# Tuning an antibody against a NucS domain protein

The target is a bacterial endonuclease NucS domain-containing protein.

Target sequence: MSEIKLFEVGTVVKERTSSTVVLEKQLQTMIEQNMETFFGVRFLKSEYMITSGRMDSIGIDENNSPVIFEYKRSSSENVINQGLFYLDWLLDHKADFKLLVIEKFGMEVANQIDWSVPCVICIANDFTRYDVHAVNQMQRNIKLVKYRK

Starting antibody Fv, numbered sequentially along each chain: VH: DVQLQESGPSLVKPSQTLSLTCSVTGDSVSSDQWSWIRKFPGNRLEYMGYVADDGETDYNPSLKSRISITRDTSKNQYYLDLNSVTTEDTATYYCANLDLSYWGQGTLVTVSA VL: DIVLTQSPATLSVTPGNSVSLSCRASQSIIIFLHWYQQKSHESPRLLIKAANFLMSGIPSRFSGSGSGTDFTLSINSVETEDFGMYFCQQSNLLPFTFGGGTKLEIK

The structures here are computed rather than measured, so read every effect on binding as a prediction.

## Step 1

Q: Is the target predicted to be bound less tightly after VH Y50→F?

A: No, more tightly. VH Y50 hydrogen-bonds to target S19, whereas phenylalanine, lacking the hydroxyl, rests against target V22. A nonpolar ring seems to suit this spot, and the variant becomes the working design.

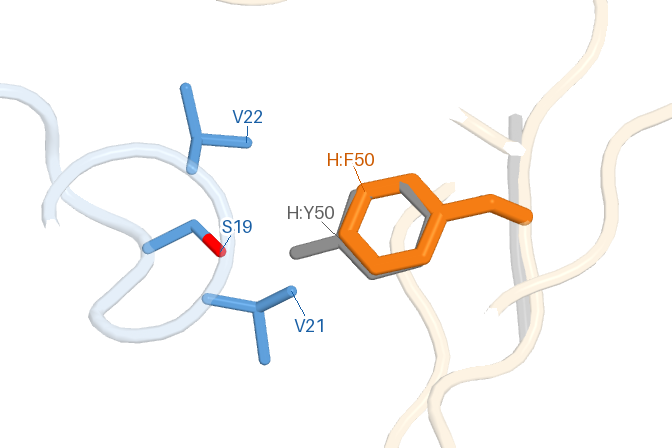
VH Y50→F near target S19, V21 and V22, with the old side chain gray, the new one orange and target residues blue. The close-ups each come from a single predicted structure, whose polar contacts are dashed; the text counts only contacts that most of the models share.

## Step 2

Q: Would VH L98→W with VL S91→K be expected to bind better or worse than the working design?

A: Far worse. VH L98 grazes target V21 and K25, and the VL S91 backbone hydrogen-bonds to target Q26. The larger replacements may crowd the interface, but the variant cannot be placed reliably on the target. Neither is kept.

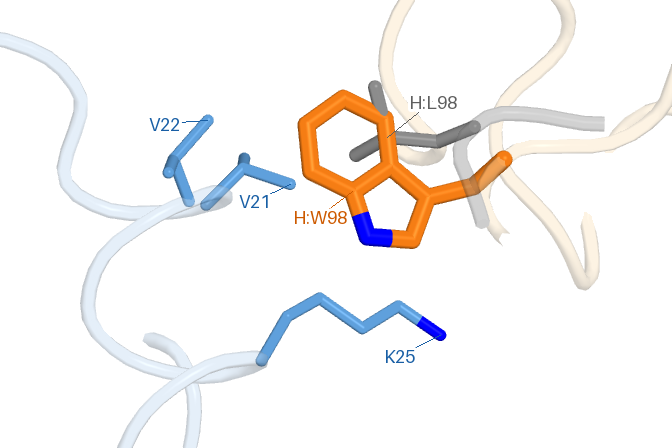
VH L98→W, overlaid on the earlier pose, with target V21, V22 and K25.

## Step 3

Q: Should VH D53→E with VL N92→F count as a predicted downgrade?

A: Yes, a large one, so both are dropped. VH D53 only brushes target R73, while the VL N92 backbone hydrogen-bonds to target Q26. Without a trustworthy model of the new complex, the cause stays unclear.

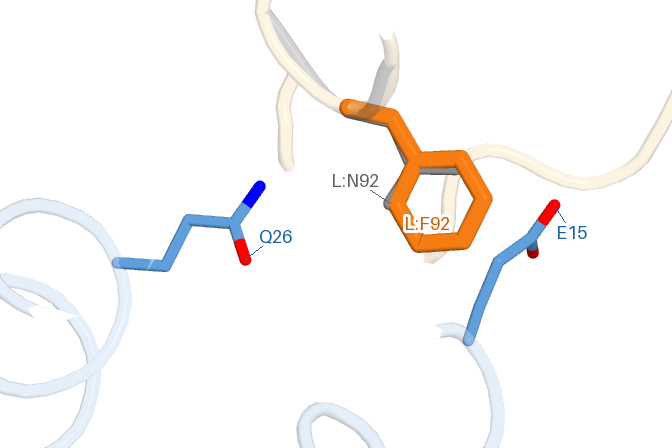
VL N92→F, overlaid on the earlier pose, with target E15 and Q26.

## Step 4

Q: What do VH D27→W and VH Q33→H do to modelled binding?

A: It becomes stronger, and both join the working design. VH position 27 trades a salt bridge with target R54 for packing against target M49 and R54, side chains that can lie along a broad aromatic ring. VH H33 touches target V21, as the glutamine does. The tryptophan's contacts change more, but neither mutation is tested alone.

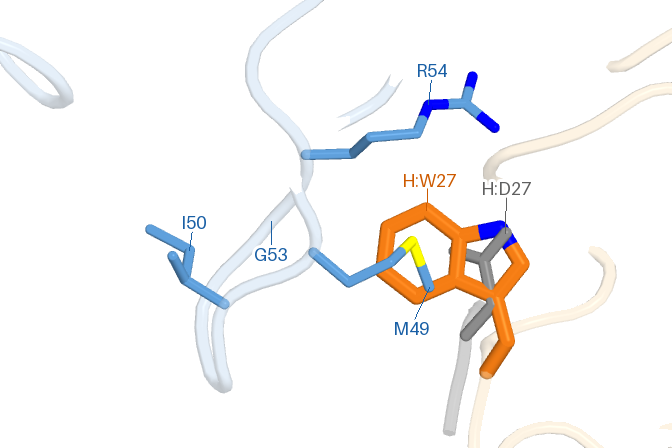
VH D27→W with target M49, I50, G53 and R54.

## Step 5

Q: Will the computed hold on the target loosen after VL N92→D?

A: No, it stays about equally tight. Aspartate retains the backbone hydrogen bond to target Q26 and forms a salt bridge with target R16, while a few contacts appear elsewhere. The cost of stripping water from the charges may offset these gains. VL N92 stays.

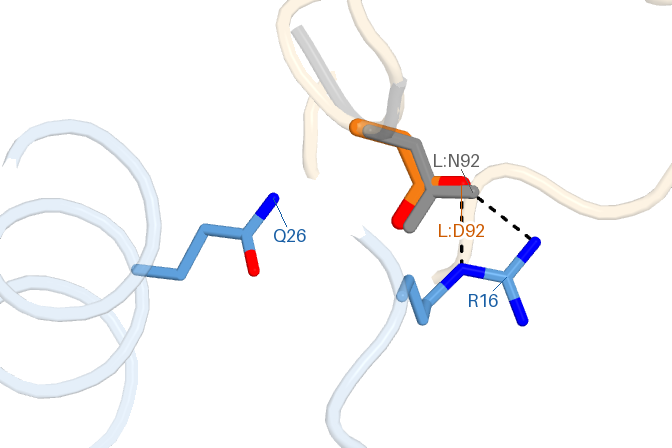
VL N92→D with target R16 and Q26.

## Step 6

Q: Is a variant with VH G26→F and VL F53→R predicted to bind better or worse?

A: Better, and both are carried forward. VL R53 preserves the packing against target F43, hydrogen-bonds to target Q33, and takes over from VL K49 a salt bridge with target E32. Arginine's long stem and charged tip plausibly fit this mixed surface. VH G26 skims target M49, but its replacement finds no lasting partner.

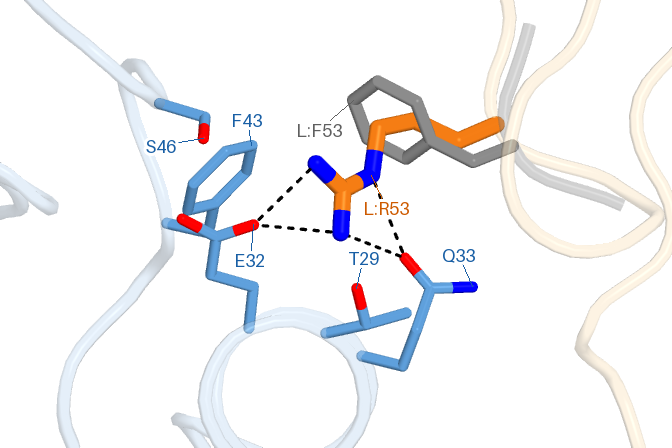
VL F53→R with target T29, E32, Q33, F43 and S46.

## Step 7

Q: Is VH F26→G with VL F32→Y a downgrade in the predictions?

A: No, essentially a lateral move, and it is not adopted. The restored glycine again skims target M49. VL Y32 covers target Q26, T29 and M30 as phenylalanine does, adding a hydrogen bond to the Q26 backbone.

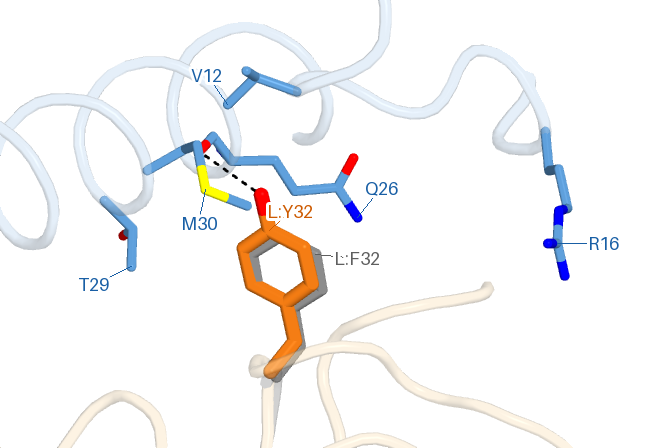
VL F32→Y with target V12, R16, Q26, T29 and M30.

## Step 8

Q: What consequence do VH A52→I and VL L93→G have for predicted binding?

A: It weakens, so neither is kept. Where alanine hardly reaches target V21, isoleucine meets target T17, S18 and V21. However, glycine gives up the leucine's packing against target R16, and VH D54 loses its salt bridge with target R73. These losses may outweigh the new contacts.

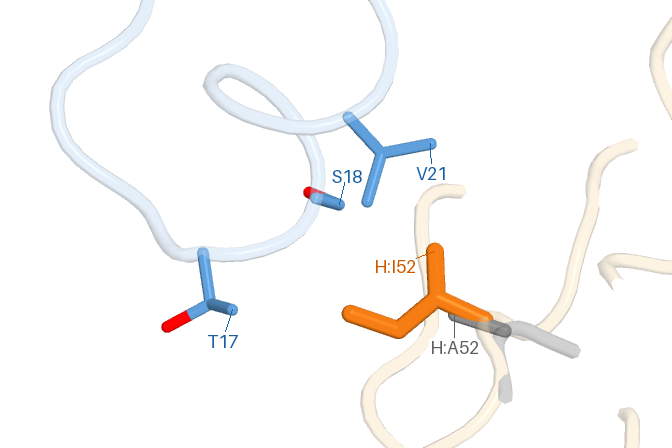
VH A52→I with target T17, S18 and V21.

## Step 9

Q: Should we expect the target to be bound less tightly after VH S101→D and VL N92→D?

A: No, about as tightly. VH position 101 has no consistent target contact either way, and VL D92 again pairs with target R16, here replacing a hydrogen bond with a salt bridge. The working design stands.

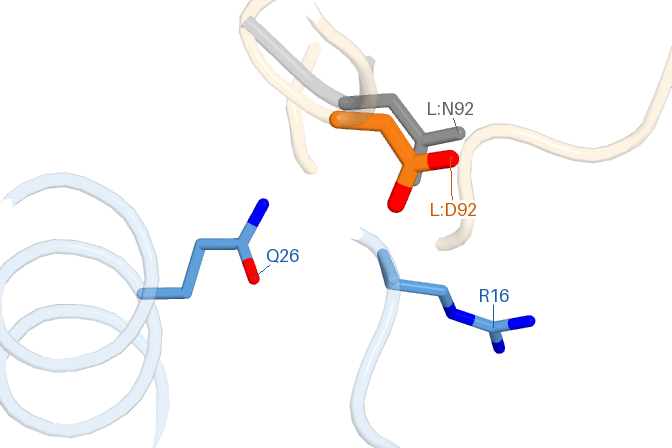
VL N92→D with target R16 and Q26.

## Step 10

Q: Would the VH D54→G variant bind better or worse in the model?

A: Neither; about the same. Its salt bridge with target R73 disappears, perhaps cheaply because neighboring VH D53 can pair with the same arginine. VH D54 remains.

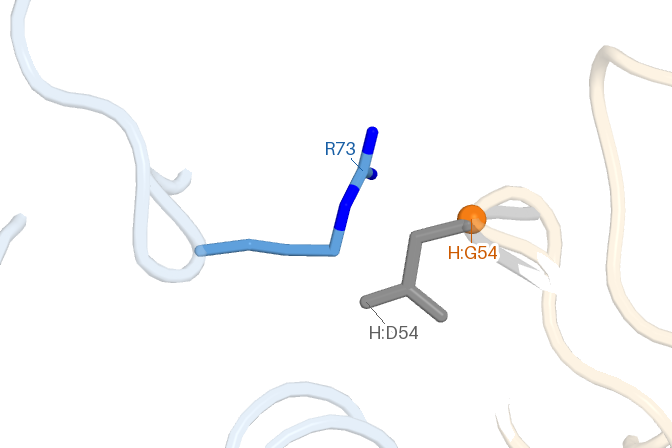
VH D54→G with target R73.

## Step 11

Q: Does VL F32→Y alone amount to a predicted downgrade?

A: No, a sideways move, and VL F32 stays. Tyrosine gains the hydrogen bond to the target Q26 backbone but this time loses packing against target M30. Step 7 differs only by also reverting VH F26 and is equally neutral, so the gain in step 6 probably comes from VL R53.

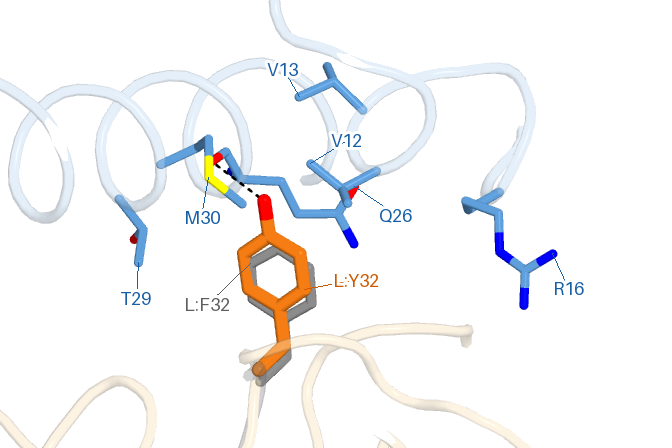
VL F32→Y with target V12, V13, R16, Q26, T29 and M30.

## Step 12

Q: How do VL F32→V and VL S91→K affect computed binding?

A: It becomes much weaker, with no dependable binding arrangement, and both are discarded. Valine removes the ring lying across target Q26, T29 and M30, while lysine adds bulk and charge near Q26. Both variants containing VL K91 fare badly, which casts suspicion on it without isolating it.

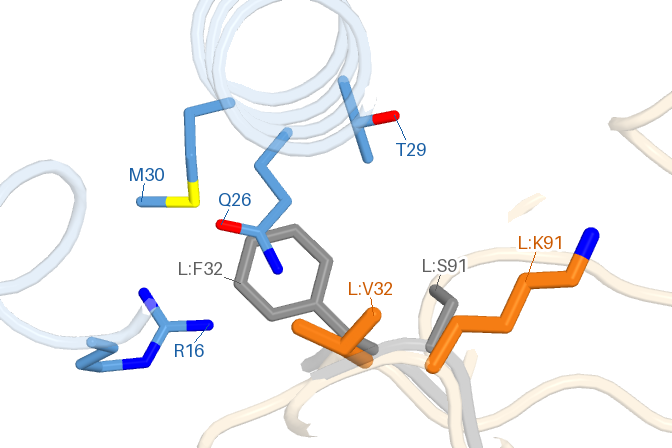
VL F32→V and VL S91→K, overlaid on the earlier pose, with target R16, Q26, T29 and M30.

## Step 13

Q: Is the target predicted to be held less tightly after VH D99→S?

A: Yes, far less tightly. VH D99 lies against target K25 and forms a salt bridge with it. Serine makes no stable contact, and the antibody shifts on the target. The charge pair appears important despite the nearby negative charge of target E47, so the aspartate stays.

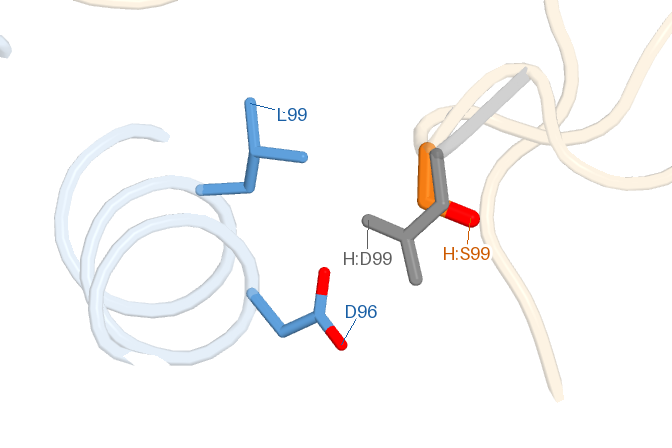
VH D99→S, with the old binder overlaid on the new pose, and the target's D96 and L99.

## Step 14

Q: Would VH L98→E with VL A50→Q be expected to bind better or worse?

A: Much worse, and neither is retained. VH L98 sits just within reach of target V21 and K25, and VL A50 nestles against target Q33. The new charge or the longer glutamine may fit poorly, but the modelled complex is too uncertain to tell.

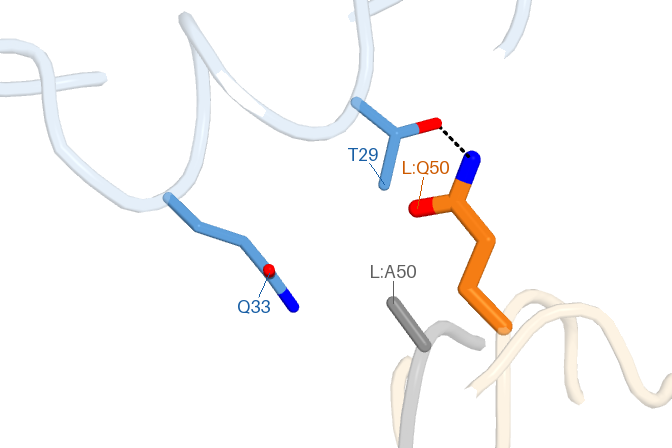
VL A50→Q with target T29 and Q33.

## Step 15

Q: Should VL F32→N be considered a predicted downgrade?

A: Yes, a downgrade, and it is set aside. Asparagine only grazes target Q26 and T29 and misses M30, while two contacts with target Q33 also vanish. Since tyrosine is tolerated, this stretch of helix seems to favor an aromatic ring.

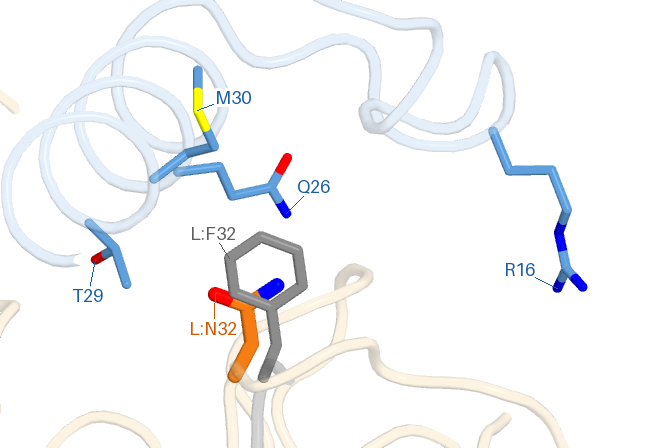
VL F32→N with target R16, Q26, T29 and M30.

## Step 16

Q: What happens to modelled binding with VH F50→L and VH D53→L?

A: It weakens sharply, and the working design stands. VH L50 loses the ring's packing against target V21 and V22, and both salt bridges to target R73, from VH D53 and VH D54, disappear. Either loss, or both, could be responsible.

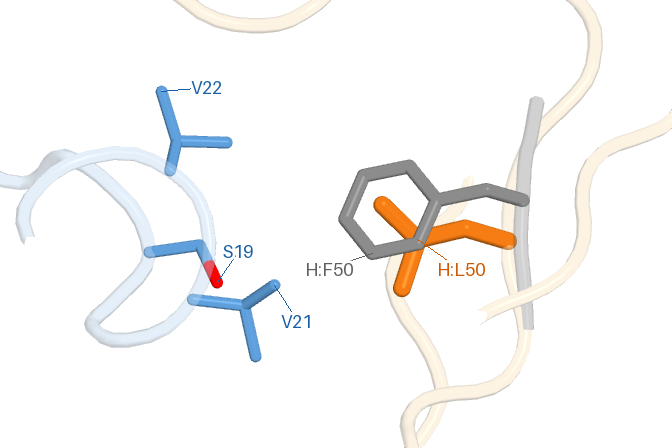
VH F50→L with target S19, V21 and V22.

## Step 17

Q: Will the predicted grip on the target loosen after VH D32→Q?

A: Yes, greatly, so VH D32 stays. Its salt bridge with target R54 gives way to a hydrogen bond with target E47 and packing against target M49. The antibody moves, and VH W27 loses target G53 and R54, suggesting that the aspartate helps position this loop.

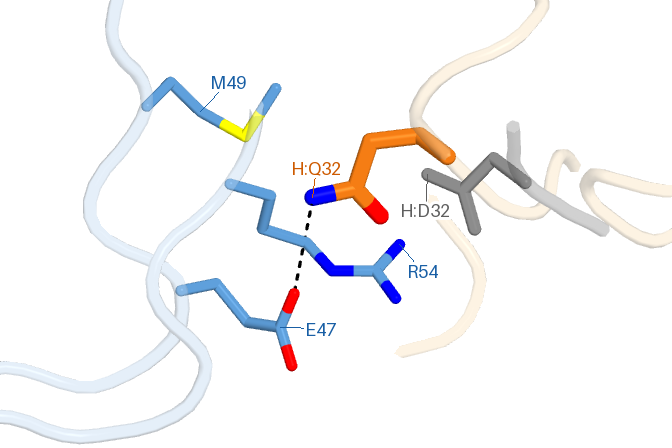
VH D32→Q with target E47, M49 and R54.

## What this target favors

The best design comes from step 6 and is predicted to bind far better than the start. It carries VH G26→F, VH D27→W, VH Q33→H, VH Y50→F and VL F53→R.

Final sequence: VH: DVQLQESGPSLVKPSQTLSLTCSVTFWSVSSDHWSWIRKFPGNRLEYMGFVADDGETDYNPSLKSRISITRDTSKNQYYLDLNSVTTEDTATYYCANLDLSYWGQGTLVTVSA VL: DIVLTQSPATLSVTPGNSVSLSCRASQSIIIFLHWYQQKSHESPRLLIKAANRLMSGIPSRFSGSGSGTDFTLSINSVETEDFGMYFCQQSNLLPFTFGGGTKLEIK

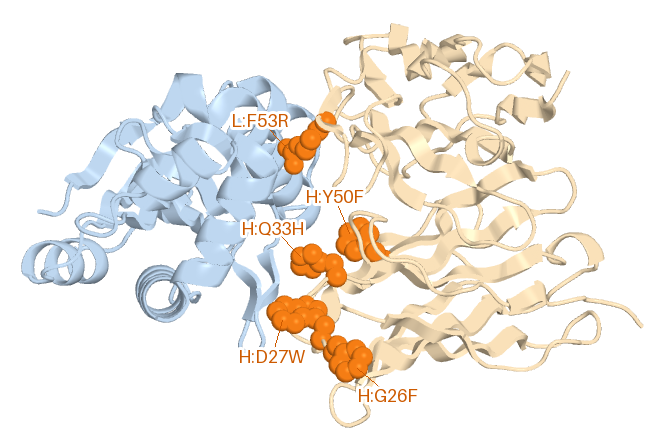
The final complex, with the target pale blue, the binder pale orange and side chains that differ from the start as orange spheres.

The predictions favor two acidic anchors, VH D99 facing target K25 and VH D32 facing target R54. They also favor aromatic packing: phenylalanine at VH 50 over target V21 and V22, and phenylalanine or tyrosine at VL 32 against target Q26 and T29. Arginine suits VL 53, where target E32, Q33 and F43 meet. VH W27 and VH H33 help as a pair, their separate shares unknown.

By the same predictions, avoid neutralizing either anchor or removing the VL 32 ring. Be wary of lysine at VL 91, of replacing VH L98 or VH D53, and of leucine at VH 50, although that evidence comes only from paired mutations. Salt bridges differ in value: adding one at VL 92 or removing one at VH 54 leaves predicted binding about the same.